The surface this minibinder covers, on a polymerase nucleotidyl transferase domain-containing protein from Thermoproteaceae, spans several helices, stretches of strand and the loops between them. It mixes aromatic and aliphatic side chains with acids and lysines. All structures and binding changes described here are computed predictions, and none has been checked by experiment.

Target sequence: MVWEILAQRVREYPERFSKCLVSIIQRYGGQVTVVLFGSRASGRHSASSDFDVIIIVPQYGDYFEEAAEIKRLCRGVPLDAIIFARDELKIEGVVAKMLEDCVALYDGLSLNICKKKAQGEVNNKPPAARH

Starting binder, 77 residues: SKKEKRKKAKEILEKRYGEELSPSDLEVIYFKVSKLIEKSPREILKERKEFKKLLRKILGYDYFYFSSKLLKIIVDN

Predicted structure:
Amino acid sequence: MVWEILAQRVREYPERFSKCLVSIIQRYGGQVTVVLFGSRASGRHSASSDFDVIIIVPQYGDYFEEAAEIKRLCRGVPLDAIIFARDELKIEGVVAKMLEDCVALYDGLSLNICKKKAQGEVNNKPPAARH
Amino acid sequence: SKKEKRKKAKEILEKRYGEELSPSDLEVIYFKVSKLIEKSPREILKERKEFKKLLRKILGYDYFYFSSKLLKIIVDN
């Protein structure tokens, strides 16, 4: 019974993370970019893997207070987040390595830093299927 | 600079948890951060999972806040 409950929770992580993402976007009035990296972005994850994200915001005051709010919005999700203000973000060294295979979950700052973007609902028609 | 990163990490650890963690726990965290700062980007990305596990073991429910800040210091330019 305990193992079945834990397995159910793990299977719910993608949906819970999607709700958390909406809350993050709402917190910043859409002025935010959220990118996924790590095993979930590369598809090498398990159902229990962390959601590794970089969150880029226009600015923040105290980092720990900002991180605490993000964690609160994502309660029940195994989230690992690093927050950058827009003026802190330089795509060099480790940051460049993190972003190589990243997926843009939401790009409200129009940074265009990931080659991949999260897919919404799959379009049932090919782009060229015009009549 | 790497020296500045080590200074920032030490200050954060001492200010936020200097009274709540044993001196040996603080030293273990600081030693791991100092080693990660010296590693290549590929090594840092690969080893960050083990670093997060160490923080979870030592810091419990607070590990996210420190994992987030300390990794930011390590990866920042």

The binder meets the target mainly through helices 3 and 4. Each mutant carries one swap and is compared with the incumbent, the best design so far, which is initially the starting sequence. Both chains happen to have a Tyr63 and a Phe64, so watch which one is meant.

Following Arg48→Ile, the complex is predicted to be less stable. In the incumbent, this helix 3 arginine rests against target Phe37 and forms a salt bridge with target Asp52. Isoleucine is shorter and uncharged, and the mutant has no reliably modelled binding position. The lost charge pair is a plausible cause.

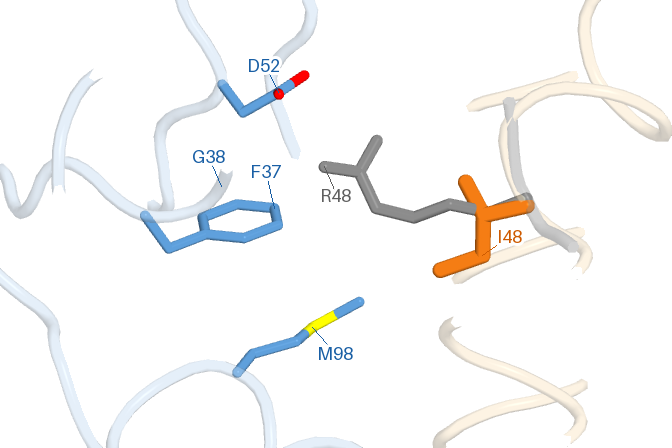
Arg48→Ile beside target Phe37, Gly38, Asp52 and Met98, with the old side chain gray, the new one orange and target residues blue. Throughout, dashed lines are the polar contacts of just the one model drawn; the text goes by what most predictions agree on, which may be fewer bonds.

With Tyr63→Gln in binder helix 4, the complex is expected to form far less readily. The tyrosine only grazes target Asp80, yet the mutant cannot be placed on the target with confidence. So light a contact does not explain the drop, though the ring may support the binder's own packing.

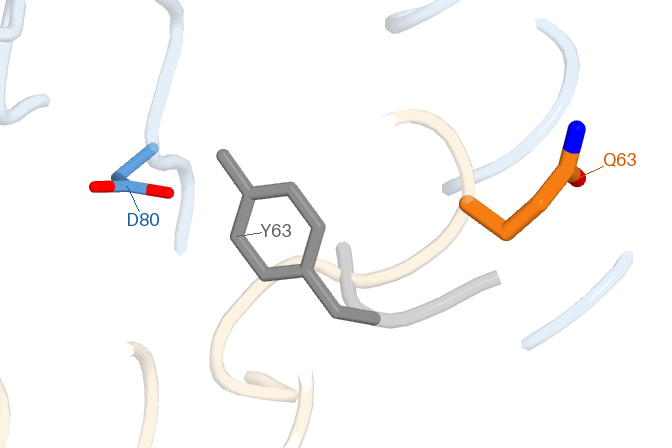
Binder Tyr63→Gln near target Asp80, with the mutant laid onto the incumbent's pose.

Owing to Arg16→Met, the modelled complex weakens sharply. Binder Arg16 sits in helix 1 and has no consistent target contact in the incumbent, while the mutant's docking is uncertain. The contacts offer no explanation here.

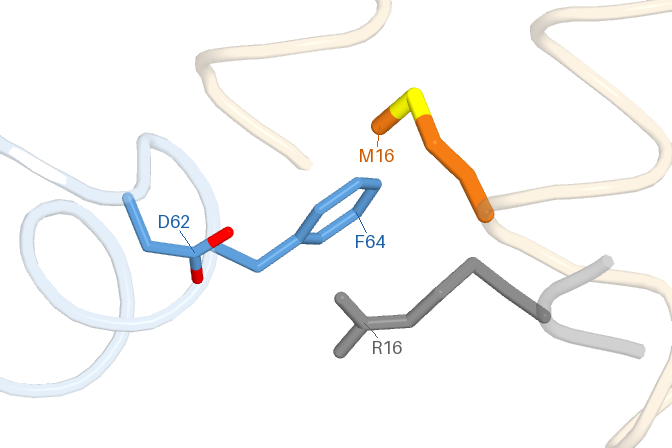
Arg16→Met overlaid on the incumbent's pose, with target Asp62 and Phe64.

Arg48→Tyr, set against the incumbent, is predicted to be worse. The tyrosine keeps neither the salt bridge to target Asp52 nor the packing on target Phe37, and finds no lasting partner of its own. Elsewhere, binder Tyr65 picks up contact with target Lys71. Since both isoleucine and tyrosine fall short, arginine's charge and reach probably matter at this position.

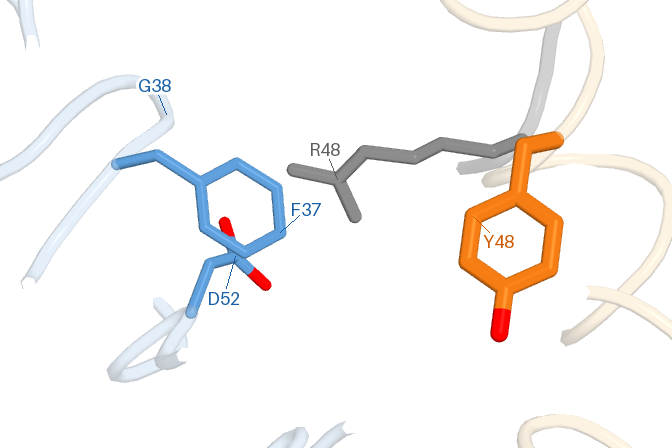
Arg48→Tyr with target Phe37, Gly38 and Asp52.

After Leu71→Ser, the computed complex is much less stable. This helix 4 leucine only brushes target Ile82, and the serine version has no dependable pose. A small polar residue in place of leucine may loosen the binder's core or the helix itself, which would matter more than the direct contact.

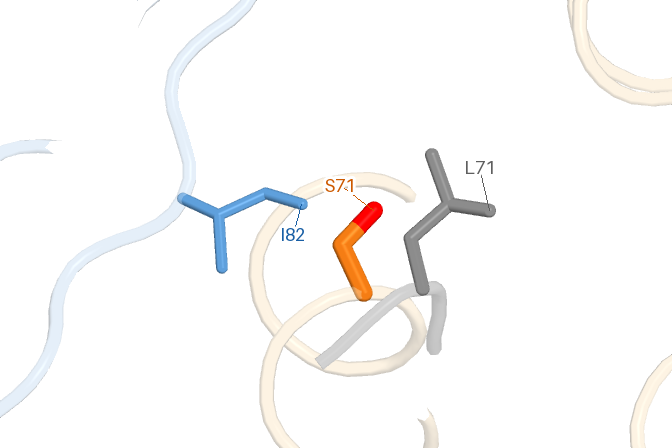
Leu71→Ser near target Ile82, superimposed on the incumbent's pose.

Upon Tyr65→Trp, the complex is predicted to form about as readily as before. Binder Tyr65, in helix 4, leans on target Phe64. The larger indole keeps that contact and extends to target Ala67 and Ala68. There is evidently room for it, but covering more nonpolar surface brings no clear benefit, and the incumbent stays.

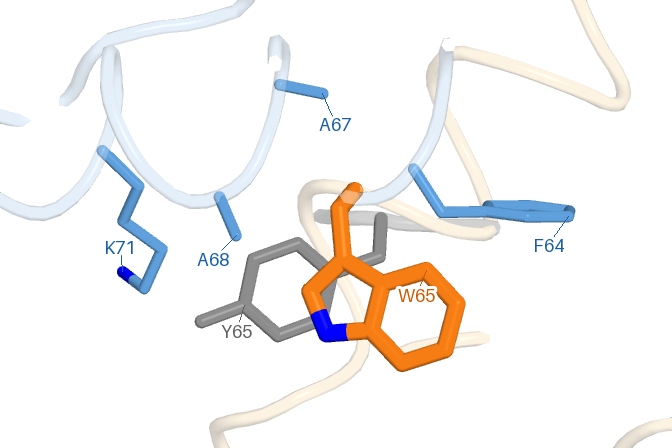
Tyr65→Trp alongside target Phe64, Ala67, Ala68 and Lys71.

As a result of Val75→Leu, predicted binding weakens greatly. Binder Val75, at the end of helix 4, nestles against target Val94 and Met98, whereas the leucine mutant finds no convincing placement. Both residues are hydrophobic, so shape is the likely issue: leucine reaches farther and may crowd this patch.

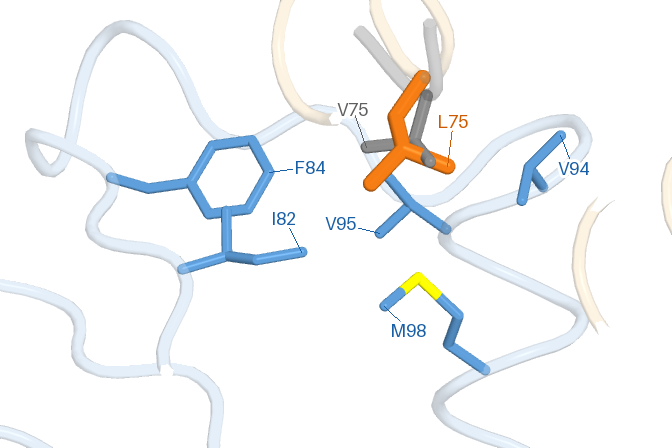
Val75→Leu among target Ile82, Phe84, Val94, Val95 and Met98.

Binder Phe64→Asp versus the incumbent comes out far worse in the prediction. This helix 4 ring lies across target Ala67, Lys71, Leu79, Asp80 and Ala81, bridging a helix and a strand. With aspartate, no trustworthy pose emerges. The swap presumably removes broad packing while putting a negative charge close to target Asp80.

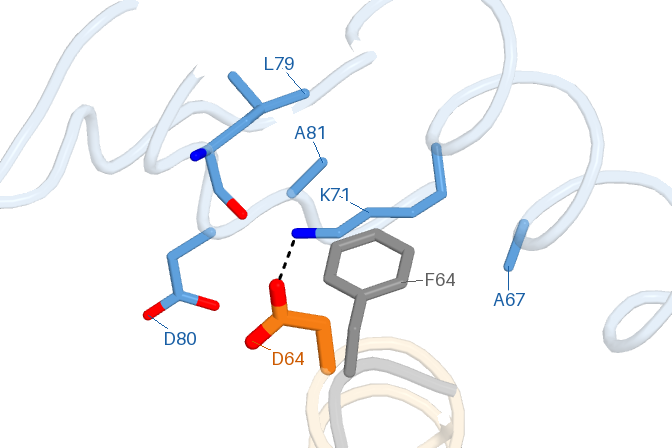
Binder Phe64→Asp with target Ala67, Lys71, Leu79, Asp80 and Ala81.

Following Ile44→Ser, the complex is expected to be far less stable. Binder Ile44, in helix 3, presses on target Val94, and the mutant's position on the target is unresolved. Serine is probably too small and polar to cover that valine as isoleucine does.

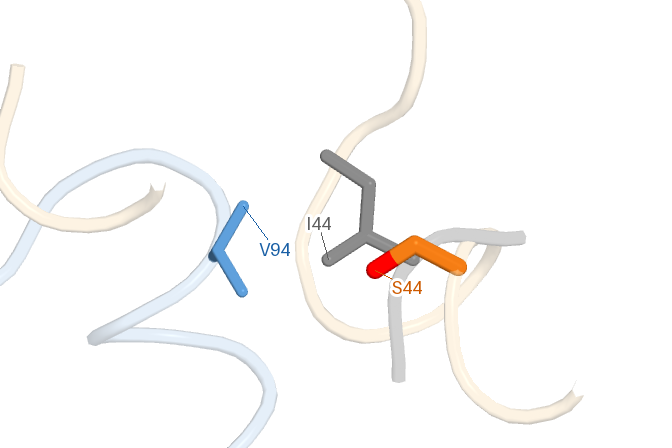
Ile44→Ser beside target Val94, shown in the incumbent's pose.

With Asn77→Asp, the modelled complex forms much less readily. The binder's last residue lies against target Glu92, and the mutant yields no well-defined complex. Asparagine and aspartate are nearly the same size, which points to repulsion between the new carboxylate and the glutamate.

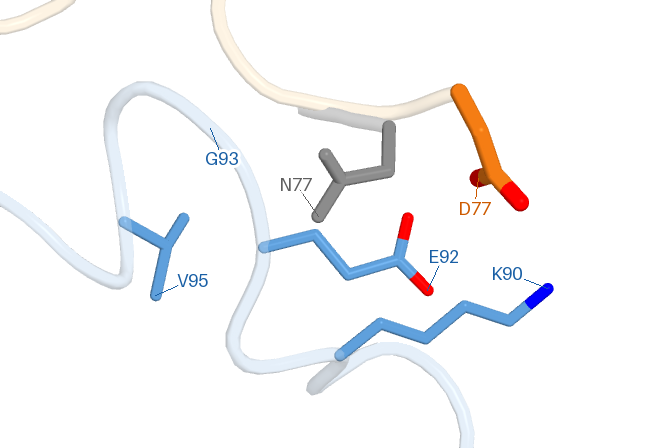
Asn77→Asp laid onto the incumbent's pose, with target Lys90, Glu92, Gly93 and Val95.

Owing to Ser68→Tyr, the complex is predicted to weaken severely. This helix 4 serine sits against target Tyr63 and hydrogen-bonds both to it and to the backbone of target Ala81. The mutant cannot be docked reliably. Tyrosine also has a hydroxyl, but carries it beyond a bulky ring that probably cannot fit where the chains approach so closely.

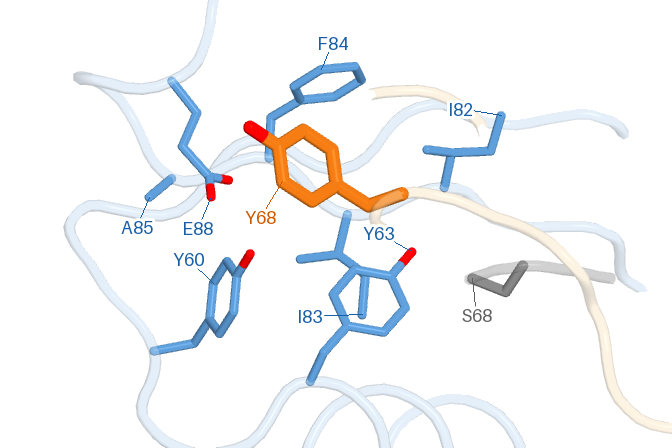
Ser68→Tyr overlaid on the incumbent's pose, with target residues including Tyr60, Tyr63, Ile82, Ile83 and Glu88.

Lys49→Ala, compared with the incumbent, gives worse computed binding. This helix 3 lysine has no persistent target partner in the incumbent, and the alanine mutant's pose is uncertain. Direct contacts do not account for the loss, although a positive charge near the target's aspartates could help from a distance.

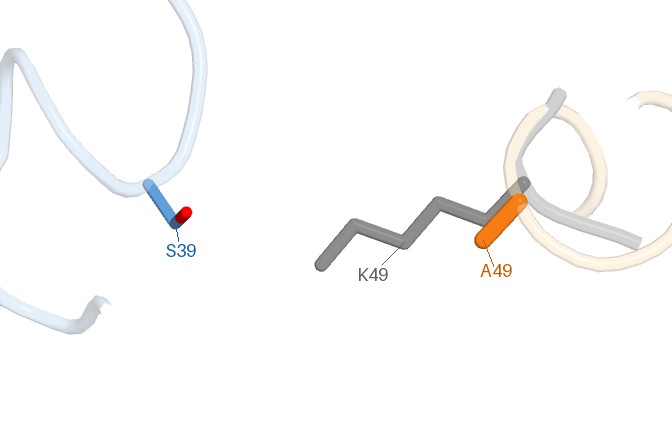
Lys49→Ala near target Ser39.

After Arg16→Thr, the predicted complex is far less stable. As with methionine, replacing a helix 1 arginine that has no regular target contact leaves the binder without a credible pose. Two quite different neutral residues fare alike, suggesting that something particular to arginine, perhaps its charge, supports the fold or the approach to the target.

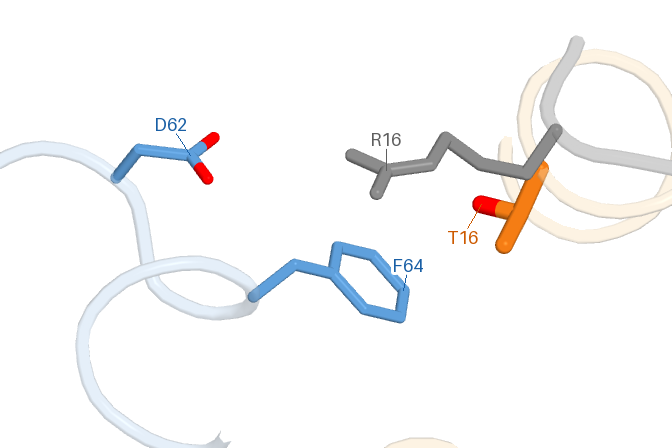
Arg16→Thr superimposed on the incumbent's pose, with target Asp62 and Phe64.

Upon Asp76→Thr, the complex is predicted to form more readily. In the binder's terminal loop, Asp76 lightly touches target Phe84 and Glu88, while threonine only skims Phe84. Binder Pro41 also loses contact with target Gly93, and binder Tyr65 with target Phe64. Since no contact is gained, relief of repulsion from target Glu88 is the likeliest reason. This mutant becomes the incumbent.

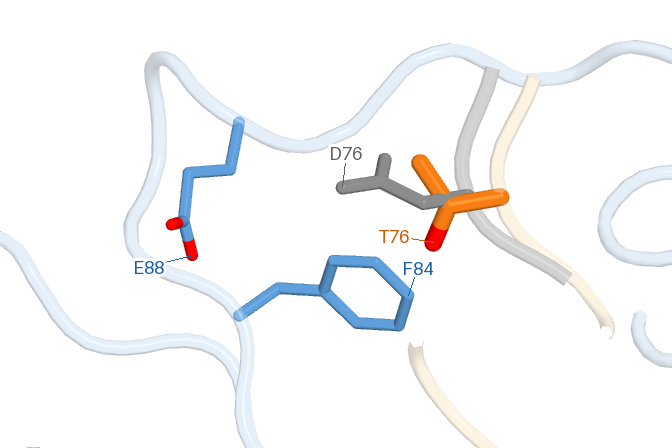
Asp76→Thr with target Phe84 and Glu88.

As a result of Tyr65→Glu, the modelled complex strengthens. In the Thr76 incumbent, this helix 4 tyrosine rests on target Ala68 and Lys71. Glutamate lies against target Ala67 and Ala68 and forms a salt bridge with that lysine, although binder Leu45 loses contact with target Val94, and binder Arg48 with target Phe37. Given that tryptophan makes little difference here, complementary charge seems more useful than ring size. Glu65 is carried forward with Thr76.

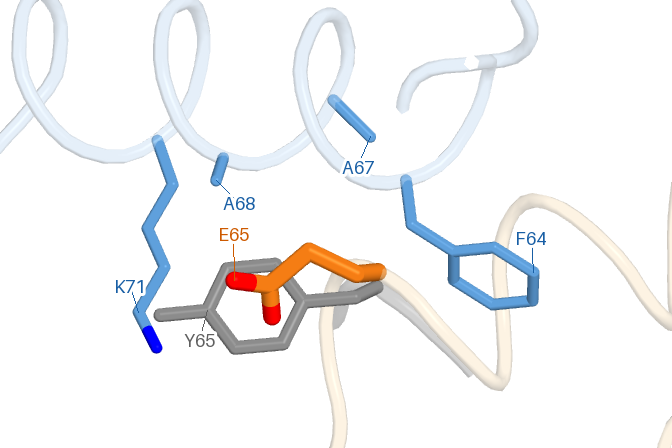
Tyr65→Glu beside target Phe64, Ala67, Ala68 and Lys71.

Leu45→Phe against the incumbent is predicted to be roughly equivalent. The helix 3 leucine contacts target Lys97 and Met98, and phenylalanine keeps both while adding target Phe37. Binder Arg48 regains target Phe37, binder Lys52 pairs with target Asp52, and binder Pro41 trades target Lys97 for Gly93. However, binder Lys49 loses the salt bridges it makes with target Asp50 and Asp80 in this incumbent. The gains and losses appear to cancel, and leucine stays.

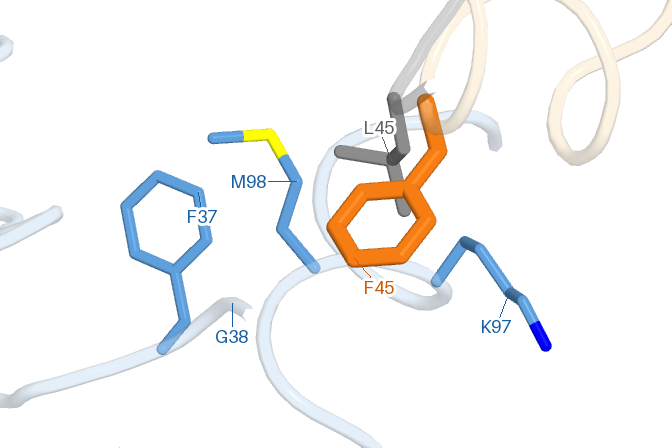
Leu45→Phe with target Phe37, Gly38, Lys97 and Met98.

Following Phe66→Ala, the computed complex is more stable. The helix 4 phenylalanine sits against target Phe64, which alanine hardly reaches. In exchange, binder Arg48 gains packing on target Phe37 and a salt bridge with target Asp80, and binder Glu65 adds packing against target Lys71. Removing the ring may let the rest of the interface seat better. The swap is kept.

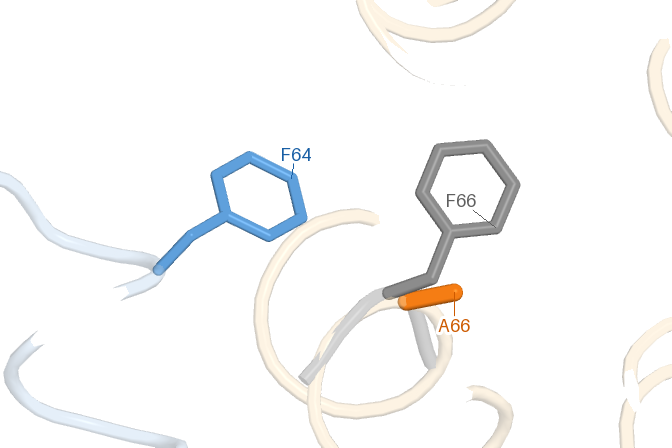
Phe66→Ala next to target Phe64.

The best design overall is Tyr65→Glu + Phe66→Ala + Asp76→Thr. It is predicted to bind far better than the start, and its interface is modelled with confidence.

Final sequence: SKKEKRKKAKEILEKRYGEELSPSDLEVIYFKVSKLIEKSPREILKERKEFKKLLRKILGYDYFEASSKLLKIIVTN

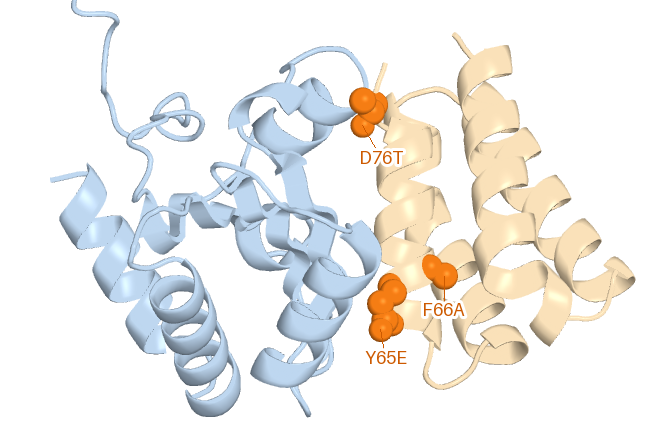
The whole final complex, with the target pale blue, the binder pale orange and side chains that differ from the start as orange spheres.

For this target, the predictions favor well-fitted hydrophobic anchors with matched charges around them. The anchors are an aromatic ring at binder position 64, against target Ala67, Lys71 and Leu79, and binder Ile44, Leu45 and Val75 over the patch around target Val94 and Met98. Position 45 tolerates phenylalanine, while position 75 prefers valine to leucine. Binder position 68 suits a small hydrogen-bonding residue. Binder Lys72 reaches target Tyr60, Glu88 and the Ile83 backbone, though no mutant tests it.

On charge, the models favor basic residues at binder positions 48, 49 and 52, facing target Asp50, Asp52 and Asp80, with Lys52 supported by its contacts alone. They also favor glutamate at binder position 65 opposite target Lys71, and neutral polar residues at 76 and 77 near target Glu88 and Glu92. Binder Tyr63 and Leu71 are worth keeping despite their slight contacts, as is Arg16, which joins binder Ile12 against target Phe64 in the final model. The predictions disfavor acids at the binder's last two positions, bulky rings at 66 and 68, and small polar or charged replacements for its hydrophobic anchors.